Target: DUF2288 domain-containing protein from Cyanobacteriota.

Target sequence: MGNIHEQLLEELAEVEWSDLIPHAQRDALIVVSDSLNLIEVAEAIAGDRVAQVQNWIGEKLLEKPTQEQLSDWNSHPDNLFNTLIVQPFVLIQAVV

Starting antibody Fv, numbered sequentially along each chain: VH: EVQLVQSGAEVKKPGASVKVSCKASGYSLFSYIMHWVRQAPGQGLEWIGGIGLLFGRTVYRRKFQGRVTMTADTSTSTVYMELSSLRSEDTAVYYCARYSNKADLDVWGQGTLVTVSS VL: DVQVTQSPSSLSASVGDRVTITCRSSQSLQYLYNLPFLSWYLHKPGKAPQLLIYEASNRASGVPDRFSGSGSGTDFTLTISSLQPEDFATYYCMQSRGSPSTFGQGTKVEIK

Here is the predicted structure of the unmutated complex.
Amino acid sequence: MGNIHEQLLEELAEVEWSDLIPHAQRDALIVVSDSLNLIEVAEAIAGDRVAQVQNWIGEKLLEKPTQEQLSDWNSHPDNLFNTLIVQPFVLIQAVV
Amino acid sequence: EVQLVQSGAEVKKPGASVKVSCKASGYSLFSYIMHWVRQAPGQGLEWIGGIGLLFGRTVYRRKFQGRVTMTADTSTSTVYMELSSLRSEDTAVYYCARYSNKADLDVWGQGTLVTVSS
Amino acid sequence: DVQVTQSPSSLSASVGDRVTITCRSSQSLQYLYNLPFLSWYLHKPGKAPQLLIYEASNRASGVPDRFSGSGSGTDFTLTISSLQPEDFATYYCMQSRGSPSTFGQGTKVEIK
């Protein structure tokens, strides 16, 4: 298997909210703070770095979408997110 | 190779509880979701619920809410399903299955027969 | 909850026959432009269920070409193009659009 970092870079994509809605419905989304590097987060989850990931969750840098966020995004289905899949989850980070 | 190996058959009386284990190998339990499905004799497959360790979330089908508890032990890569207040209609083969975002239930355990009889 | 209903409940067929099983959902399993949230499973007595088809039409790894799936919206079909002796089993569709996931009641395929 190749370098996980390189593979994640190739899989990183900009995705419209409208294409993410099914993953929200299946509770698969993880919202990543704009203060974190999306590739680094994906590597930590894929690498089973439990303490690091739990620390980010405790600091609210990784969260499930809130009802307010989902309502807002549903009203703007063409909003873009940087997206990475780390099975079974879909990591999203708002494009700034 | 991804594998799920379940605990052995159980015989229980009505009102008791049963705890079925599912040991995962070949992948990281922490970053995945495990579902539980059962099949009663002469019946189809029935989804019970699922557990994900990343956020510590469980989701149970409404009919099992209050009677089912799913837990996990990452140090042994094992997920547990406990069903309490057993009735004869809970007699079934219980399966664990790994959830995949695209492929749904892609890897299944071998099944655990739970028999509830007086 | 989204319900899925299979037809027929059982059928008898000979080796080499083309077999078709349908699955109908109470709600569309499609959302906007995404592939349908429908999967098909094979289940033999004493064995674990086996994933055959996901997203309505994609074969799972190692599944023979004779298995194919089609459909969209509320109507889906599993086809076995040339039935083999190892294909006698019960087949289930499952929707996973949301929680809870639900299975069809199953279709038992028996060899004549």
């Amino acid at each position: 298997m190749g370098n996980i970092h390189e593979q994640l870079l190739e899989e990183l994509a900009e995705v419209e909210w409208s294409d993410l809605i099914p993953h929200a419905q299946r509770d698969a989304l993880i919202v990543v703070s704009d203060s974190l590097n999306l590739i680094e987060v994906a590597e930590a989850i894929a690498g089973d770095r439990v303490a690091q990931v739990q620390n980010w969750i405790g600091e609210k840098l990784l969260e499930k979408p809130t009802q307010e966020q989902l309502s807002d995004w549903n009203s703007h289905p063409d909003n873009l997110f940087n997206t990475l899949i780390v099975q079974p989850f879909v990591l999203i980070q708002a494009v700034v | 190779e991804v594998q799920l190996v379940q605990s052995g058959a159980e015989v229980k009386k009505p009102g008791a509880s049963v705890k079925v284990s599912c040991k995962a190998s070949g992948y990281s339990l922490f970053s995945y979701i495990m579902h539980w499905v059962r099949q009663a004799p002469g019946q189809g497959l029935e989804w019970i619920g699922g557990i994900g360790l990343l956020f510590g979330r469980t989701v149970y089908r409404r009919k099992f809410q209050g009677r089912v508890t799913m837990t996990a032990d990452t140090s042994t890569s094992t997920v547990y399903m406990e069903l309490s207040s057993l009735r004869s209609e809970d007699t079934a083969v219980y399966y664990c299955a790994r959830y995949s975002n695209k492929a749904d239930l892609d890897v299944w355990g071998q099944g655990t027969l739970v028999t509830v009889s007086s | 909850d989204v319900q899925v209903t299979q037809s027929p409940s059982s059928l008898s067929a000979s080796v080499g026959d083309r077999v078709t099983i349908t699955c109908r959902s109470s709600q569309s399993l499609q959302y906007l432009y995404n592939l349908p949230f429908l999967s098909w499973y094979l289940h033999k007595p004493g064995k674990a269920p086996q994933l055959l088809i996901y997203e309505a039409s994609n074969r799972a790894s190692g599944v023979p070409d004779r298995f194919s799936g089609s459909g969209s919206g509320t109507d889906f079909t599993l086809t076995i193009s040339s039935l083999q002796p190892e294909d006698f089993a019960t087949y289930y569709c499952m929707q996973s659009r949301g929680s809870p996931s639900t299975f069809g009641q199953g279709t038992k395929v028996e060899i004549k």

All structures and outcomes here are computed predictions, with no experimental confirmation.

## Candidate 1

The mutation L:Y33L reads as a probable loss in predicted affinity. (H: and L: mark the binder's heavy and light chains, and target residues have no prefix.) In the starting design, which is the first baseline, L:Tyr33 has no consistent target contact. The leucine variant cannot be placed reliably, so the contacts leave the loss unexplained.

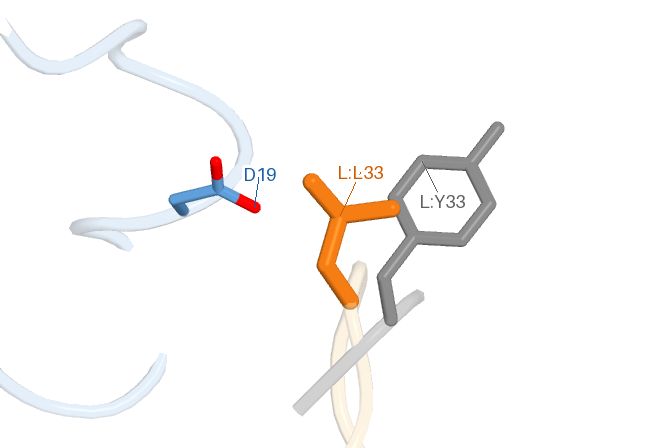
L:Y33L overlaid on the baseline pose near Asp19, with the old side chain gray, the new one orange and the target's residues blue. Throughout, dashed lines are the polar contacts of just the one model drawn; the text counts only contacts that most of the models share.

## Candidate 2

The verdict on H:R57T, L:N34H, L:F37L and L:R97Q is reduced predicted binding. In the baseline, H:Arg57 forms a salt bridge with Asp27 and L:Phe37 rests on Pro22 and Arg26, while the other two residues only graze the target. The variant's pose is uncertain. Losing the charge pair or the ring could be responsible.

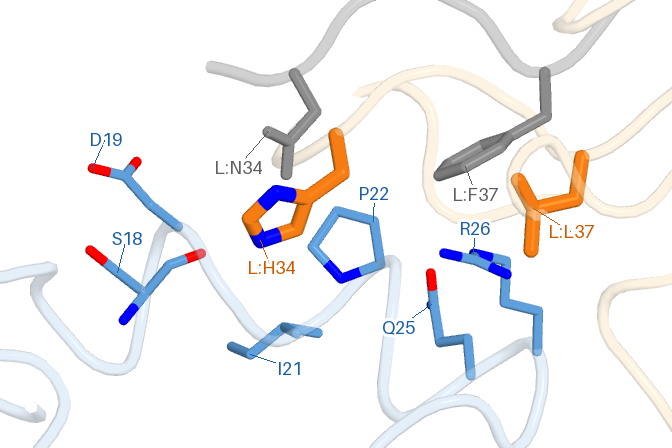
L:F37L and L:N34H beside Asp19, Pro22 and Arg26.

## Candidate 3

Modelled binding after H:S31D is worse than the baseline's. H:Ser31 hydrogen-bonds to the backbone of Ile45. No dependable pose emerges for the variant, but aspartate cannot replace a hydroxyl as a donor, which may explain the drop.

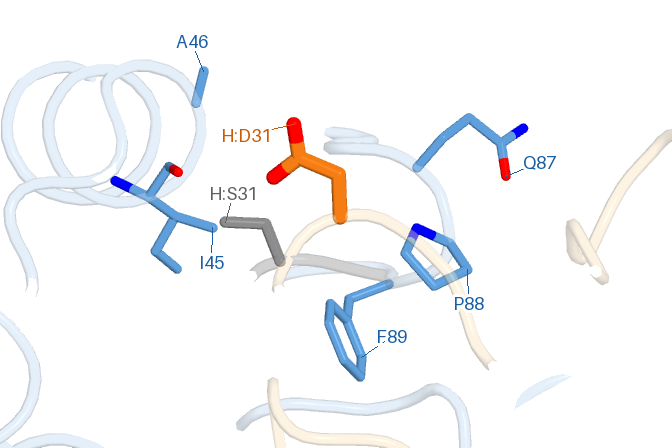
H:S31D overlaid on the baseline pose near Ile45 and Ala46.

## Candidate 4

The takeaway for H:L54F is that predicted binding deteriorates sharply. H:Leu54 sits against Val53 and Phe89, and the new contacts are unresolved. Phenylalanine is also hydrophobic, so the likely problem is the size and shape of its rigid ring.

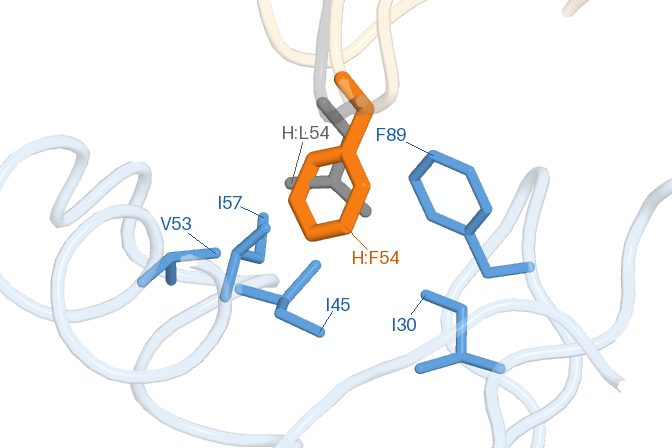
H:L54F with Val53, Ile57 and Phe89.

## Candidate 5

In brief, the prediction for H:F55N is far worse. H:Phe55 lies against Ile30, Ile57, Leu62, Glu63 and Lys64. The variant has no reliable pose, and a small polar amide presumably cannot cover this largely nonpolar patch as the ring does.

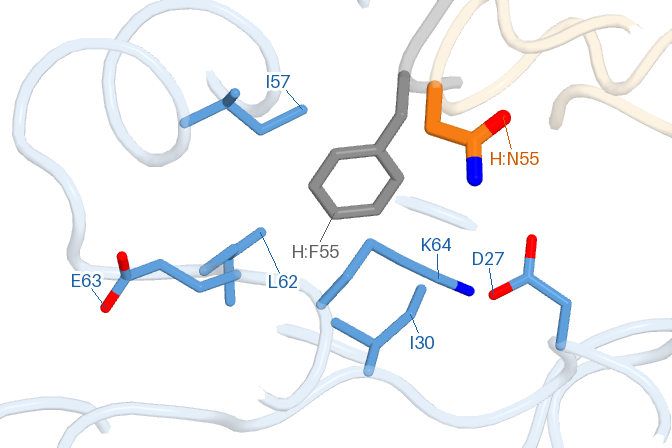
H:F55N overlaid on the baseline pose among Ile30, Ile57 and Leu62.

## Candidate 6

L:G98N probably makes no real difference to predicted affinity. L:Gly98 grazes Gln25, and asparagine adds only glancing contact with Pro22 and Arg26, while H:Leu54 loses its contact with Val53. The position seems to have room for a side chain without gaining from this one, and glycine stays.

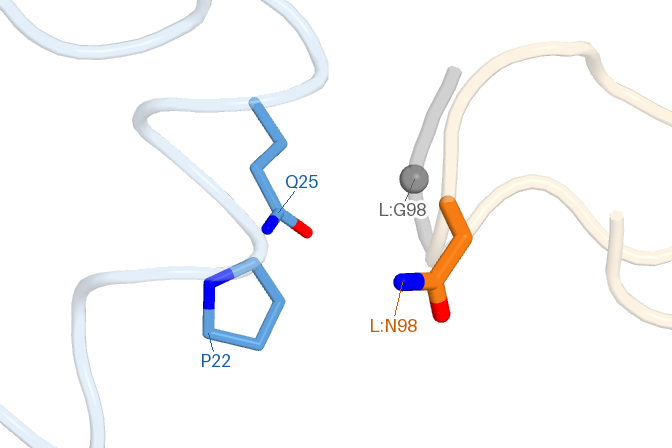
L:G98N near Pro22 and Gln25, with the baseline overlaid on the new pose.

## Candidate 7

The verdict on H:F55R, H:R57A, L:L32I and L:F37M is greatly reduced predicted binding. The set removes the H:Phe55 and L:Phe37 rings and the charge that pairs with Asp27, and reshapes the leucine touching Ser18. The new pose is unresolved. Candidate 5 makes H:F55R a suspect, though its effect is not isolated.

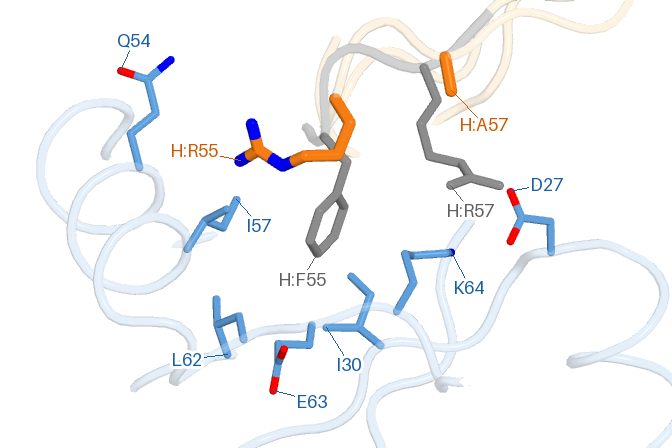
H:F55R and H:R57A overlaid on the baseline pose near Asp27, Ile57 and Lys64.

## Candidate 8

Computed binding after H:S28N falls below the baseline's. H:Ser28 touches Asp48 and hydrogen-bonds to it. Asparagine can also donate a hydrogen bond, so its extra length may be the obstacle, but the variant's placement is too uncertain to tell.

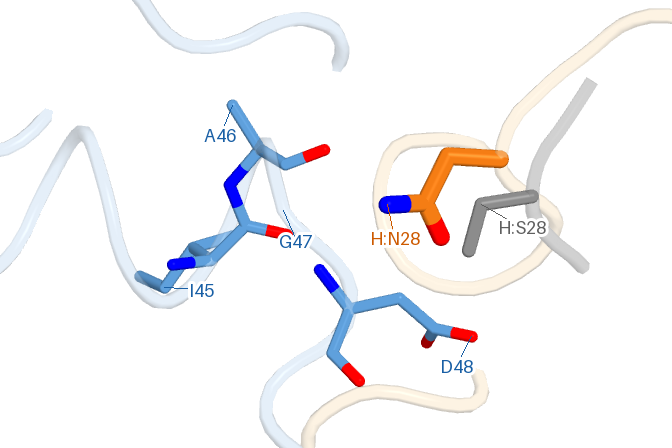
H:S28N overlaid on the baseline pose beside Gly47 and Asp48.

## Candidate 9

With H:I33M, H:L54F, L:Y31W and L:S96R, predicted binding deteriorates steeply. In the baseline, H:Ile33 meets Pro88 and Phe89, L:Tyr31 meets Ile21 and Pro22, and L:Ser96 brushes Arg26. The new contacts cannot be assigned. H:L54F causes a large drop alone, so little can be inferred about the other three.

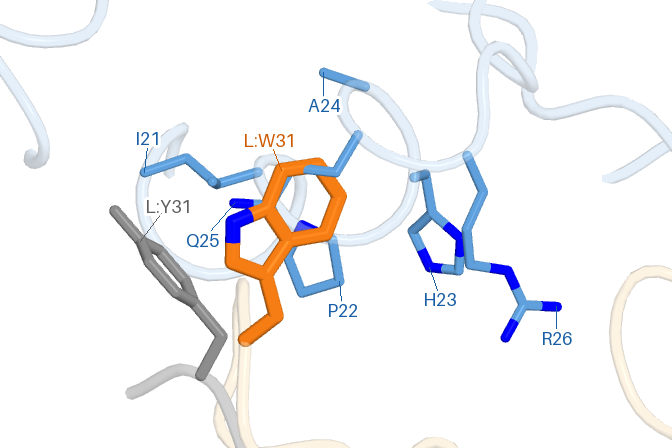
L:Y31W overlaid on the baseline pose near Ile21 and Pro22.

## Candidate 10

In a word, the prediction for H:F30M is worse. H:Phe30 covers Val50 and Val53 on a target helix. The variant yields no trustworthy pose, but flexible methionine may cover these valines less well than a flat ring.

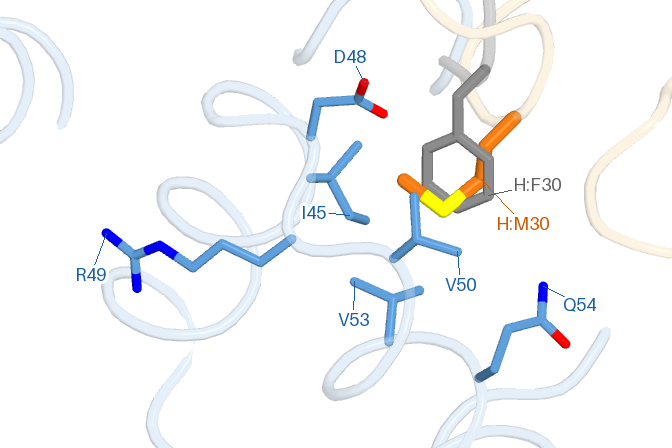
H:F30M beside Val50 and Val53.

## Candidate 11

H:Y99F, H:N101E, H:A103I and L:S99F together read as a large gain in predicted affinity. Like the asparagine before it, H:Glu101 hydrogen-bonds to His23 and touches Pro88. It adds a salt bridge with Arg26 and packing against His23, Ala28, Phe89 and Val90. A backbone-to-backbone hydrogen bond with Pro88 replaces the backbone bonds to Arg26 and Gln87.

H:Phe99 gives up the tyrosine's hydrogen bond to Arg26 and its Pro88 contact, and leans on Arg26 instead. At two previously unengaged positions, L:Phe99 meets Gln25 and Arg26, and H:Ile103 brushes Gln87. Elsewhere, H:Val59 reaches Arg26, and H:Ser100 reaches Gln87 and Pro88.

Surrounding Arg26 with an opposite charge and aromatic rings plausibly drives the gain, although no single mutation can be credited. All four carry forward as the new baseline.

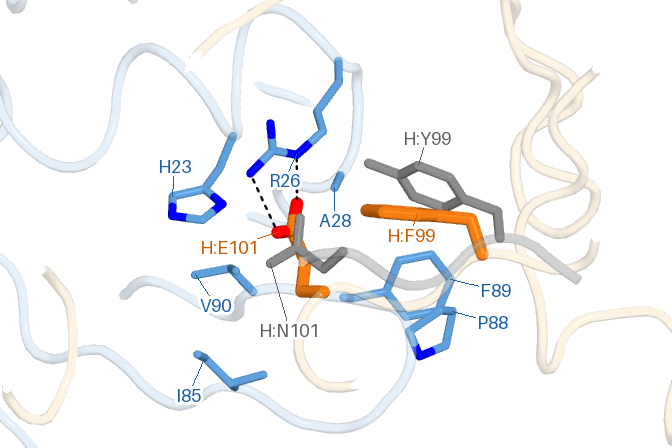
H:N101E and H:Y99F with His23, Arg26 and Pro88.

## Candidate 12

The verdict on H:K102R is improved predicted binding. Both side chains form a salt bridge with Glu11 and lie against Ile85, and L:Phe99 now also touches Pro22. Arginine's broader charged group may pair better with Glu11, though the contacts do not establish this. The mutation joins the baseline.

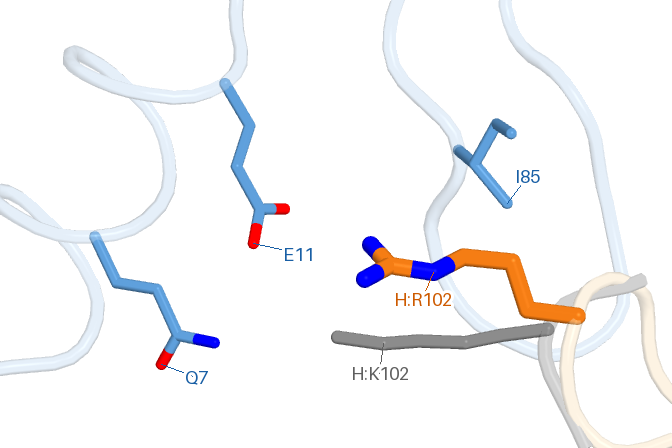
H:K102R with Gln7, Glu11 and Ile85.

## Candidate 13

Modelled binding after H:F30N, H:R57H, H:S100L and L:Y33V is far worse than the baseline's. The pose shifts, and H:His57 holds Asp27 by a hydrogen bond, without the salt bridge or the Lys64 contact. L:Tyr33, which in this baseline touches Glu11 and bonds to its backbone, gives way to a valine that skims Asp19. H:Asn30 and H:Leu100 keep their predecessors' partners. The losses apparently outweigh gains such as a salt bridge from H:Asp104 to Arg26.

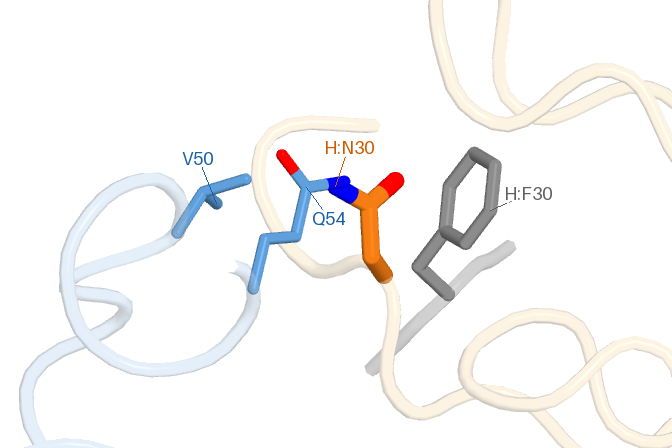
H:F30N beside Val50 and Gln54.

## Candidate 14

The takeaway for H:S31D, H:E101N, L:Y31F and L:Y33F is that predicted binding deteriorates badly. The set removes the charge paired with Arg26 and the hydroxyls of the tyrosines at Asp19 and Glu11. It also puts an acid where H:Ser31 now hydrogen-bonds to Asp48, which could cause repulsion. With no reliable pose, any of these may contribute.

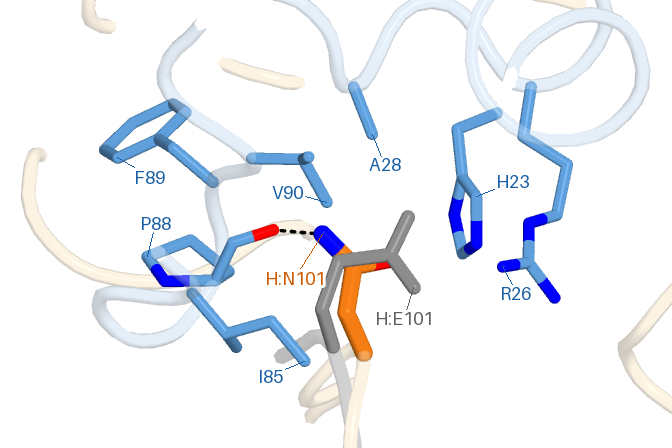
H:E101N with His23, Arg26 and Pro88.

## Candidate 15

Summed up in a word, the computed result for H:R57S is worse. Serine hydrogen-bonds to Asp27 but loses arginine's salt bridge and its packing against Asp27 and Lys64. L:Tyr31 gains a bond to the Asp19 backbone, evidently too little to compensate. This single mutation suggests that arginine's charge and reach matter here.

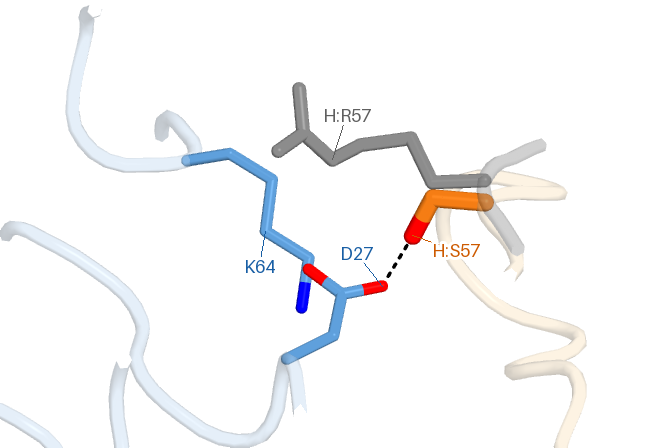
H:R57S with Asp27 and Lys64.

## Candidate 16

H:V59Y, H:S100Q, L:Y31K and L:F37Q read as a large loss in predicted affinity. H:Tyr59 and H:Gln100 gain hydrogen bonds to Asp27 and Gln87 but let go of Arg26 and Pro88. L:Lys31 touches His23 in place of the tyrosine's Asp19 and Ile85, and L:Gln37 leaves His23 to graze Arg26. H:Glu101 also loses Ala28 and its backbone bond to Pro88, and H:Ile33 loses Phe89. The new contacts seem a poor trade for this disruption.

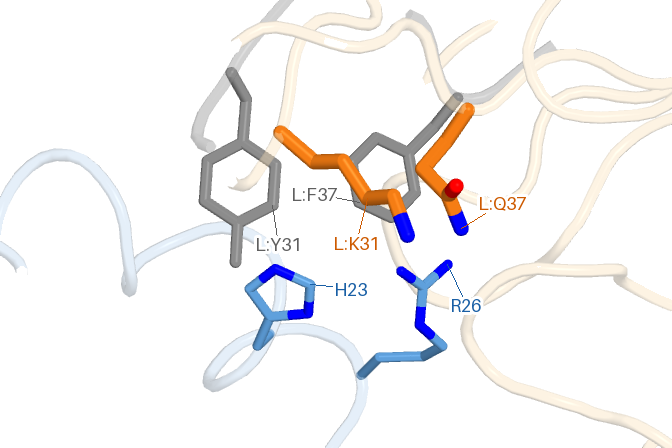
L:Y31K and L:F37Q near His23 and Arg26, with the baseline overlaid on the new pose.

## Final design

The best design is candidate 12, which carries H:Y99F, H:N101E, H:K102R, H:A103I and L:S99F and is predicted to bind far better than the start.

Final sequence: VH: EVQLVQSGAEVKKPGASVKVSCKASGYSLFSYIMHWVRQAPGQGLEWIGGIGLLFGRTVYRRKFQGRVTMTADTSTSTVYMELSSLRSEDTAVYYCARFSERIDLDVWGQGTLVTVSS VL: DVQVTQSPSSLSASVGDRVTITCRSSQSLQYLYNLPFLSWYLHKPGKAPQLLIYEASNRASGVPDRFSGSGSGTDFTLTISSLQPEDFATYYCMQSRGFPSTFGQGTKVEIK

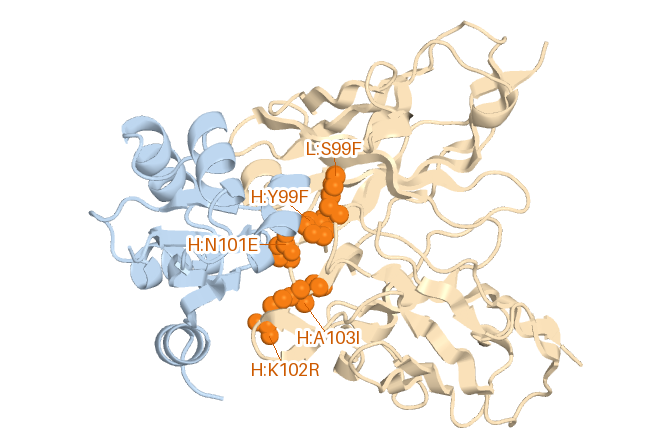
The final complex, with the target pale blue, the binder pale orange and the side chains that differ from the start as orange spheres.

## What the target wants

The predictions favor an interface built around Arg26, with glutamate at H:101 supplying the opposite charge and phenylalanines at H:99 and L:99 alongside. The evidence supports these as a group, together with H:Ile103. Arginine is preferred at H:57, facing Asp27, and at H:102, facing Glu11.

The target's nonpolar surface favors closely fitted hydrophobic side chains: phenylalanine at H:55 against Ile30, Ile57 and Leu62, leucine at H:54 against Val53 and Phe89, and phenylalanine at H:30 against Val50. Small serines at H:28 and H:31, near Asp48, do better than the replacements tried in the starting design. L:Tyr31, L:Tyr33 and L:Phe37 also appear worth keeping, though that evidence comes mostly from combined mutations.

The predictions disfavor a ring at H:54, a polar residue at H:55, an acid at H:31, and trading salt bridges or aromatic packing for isolated hydrogen bonds.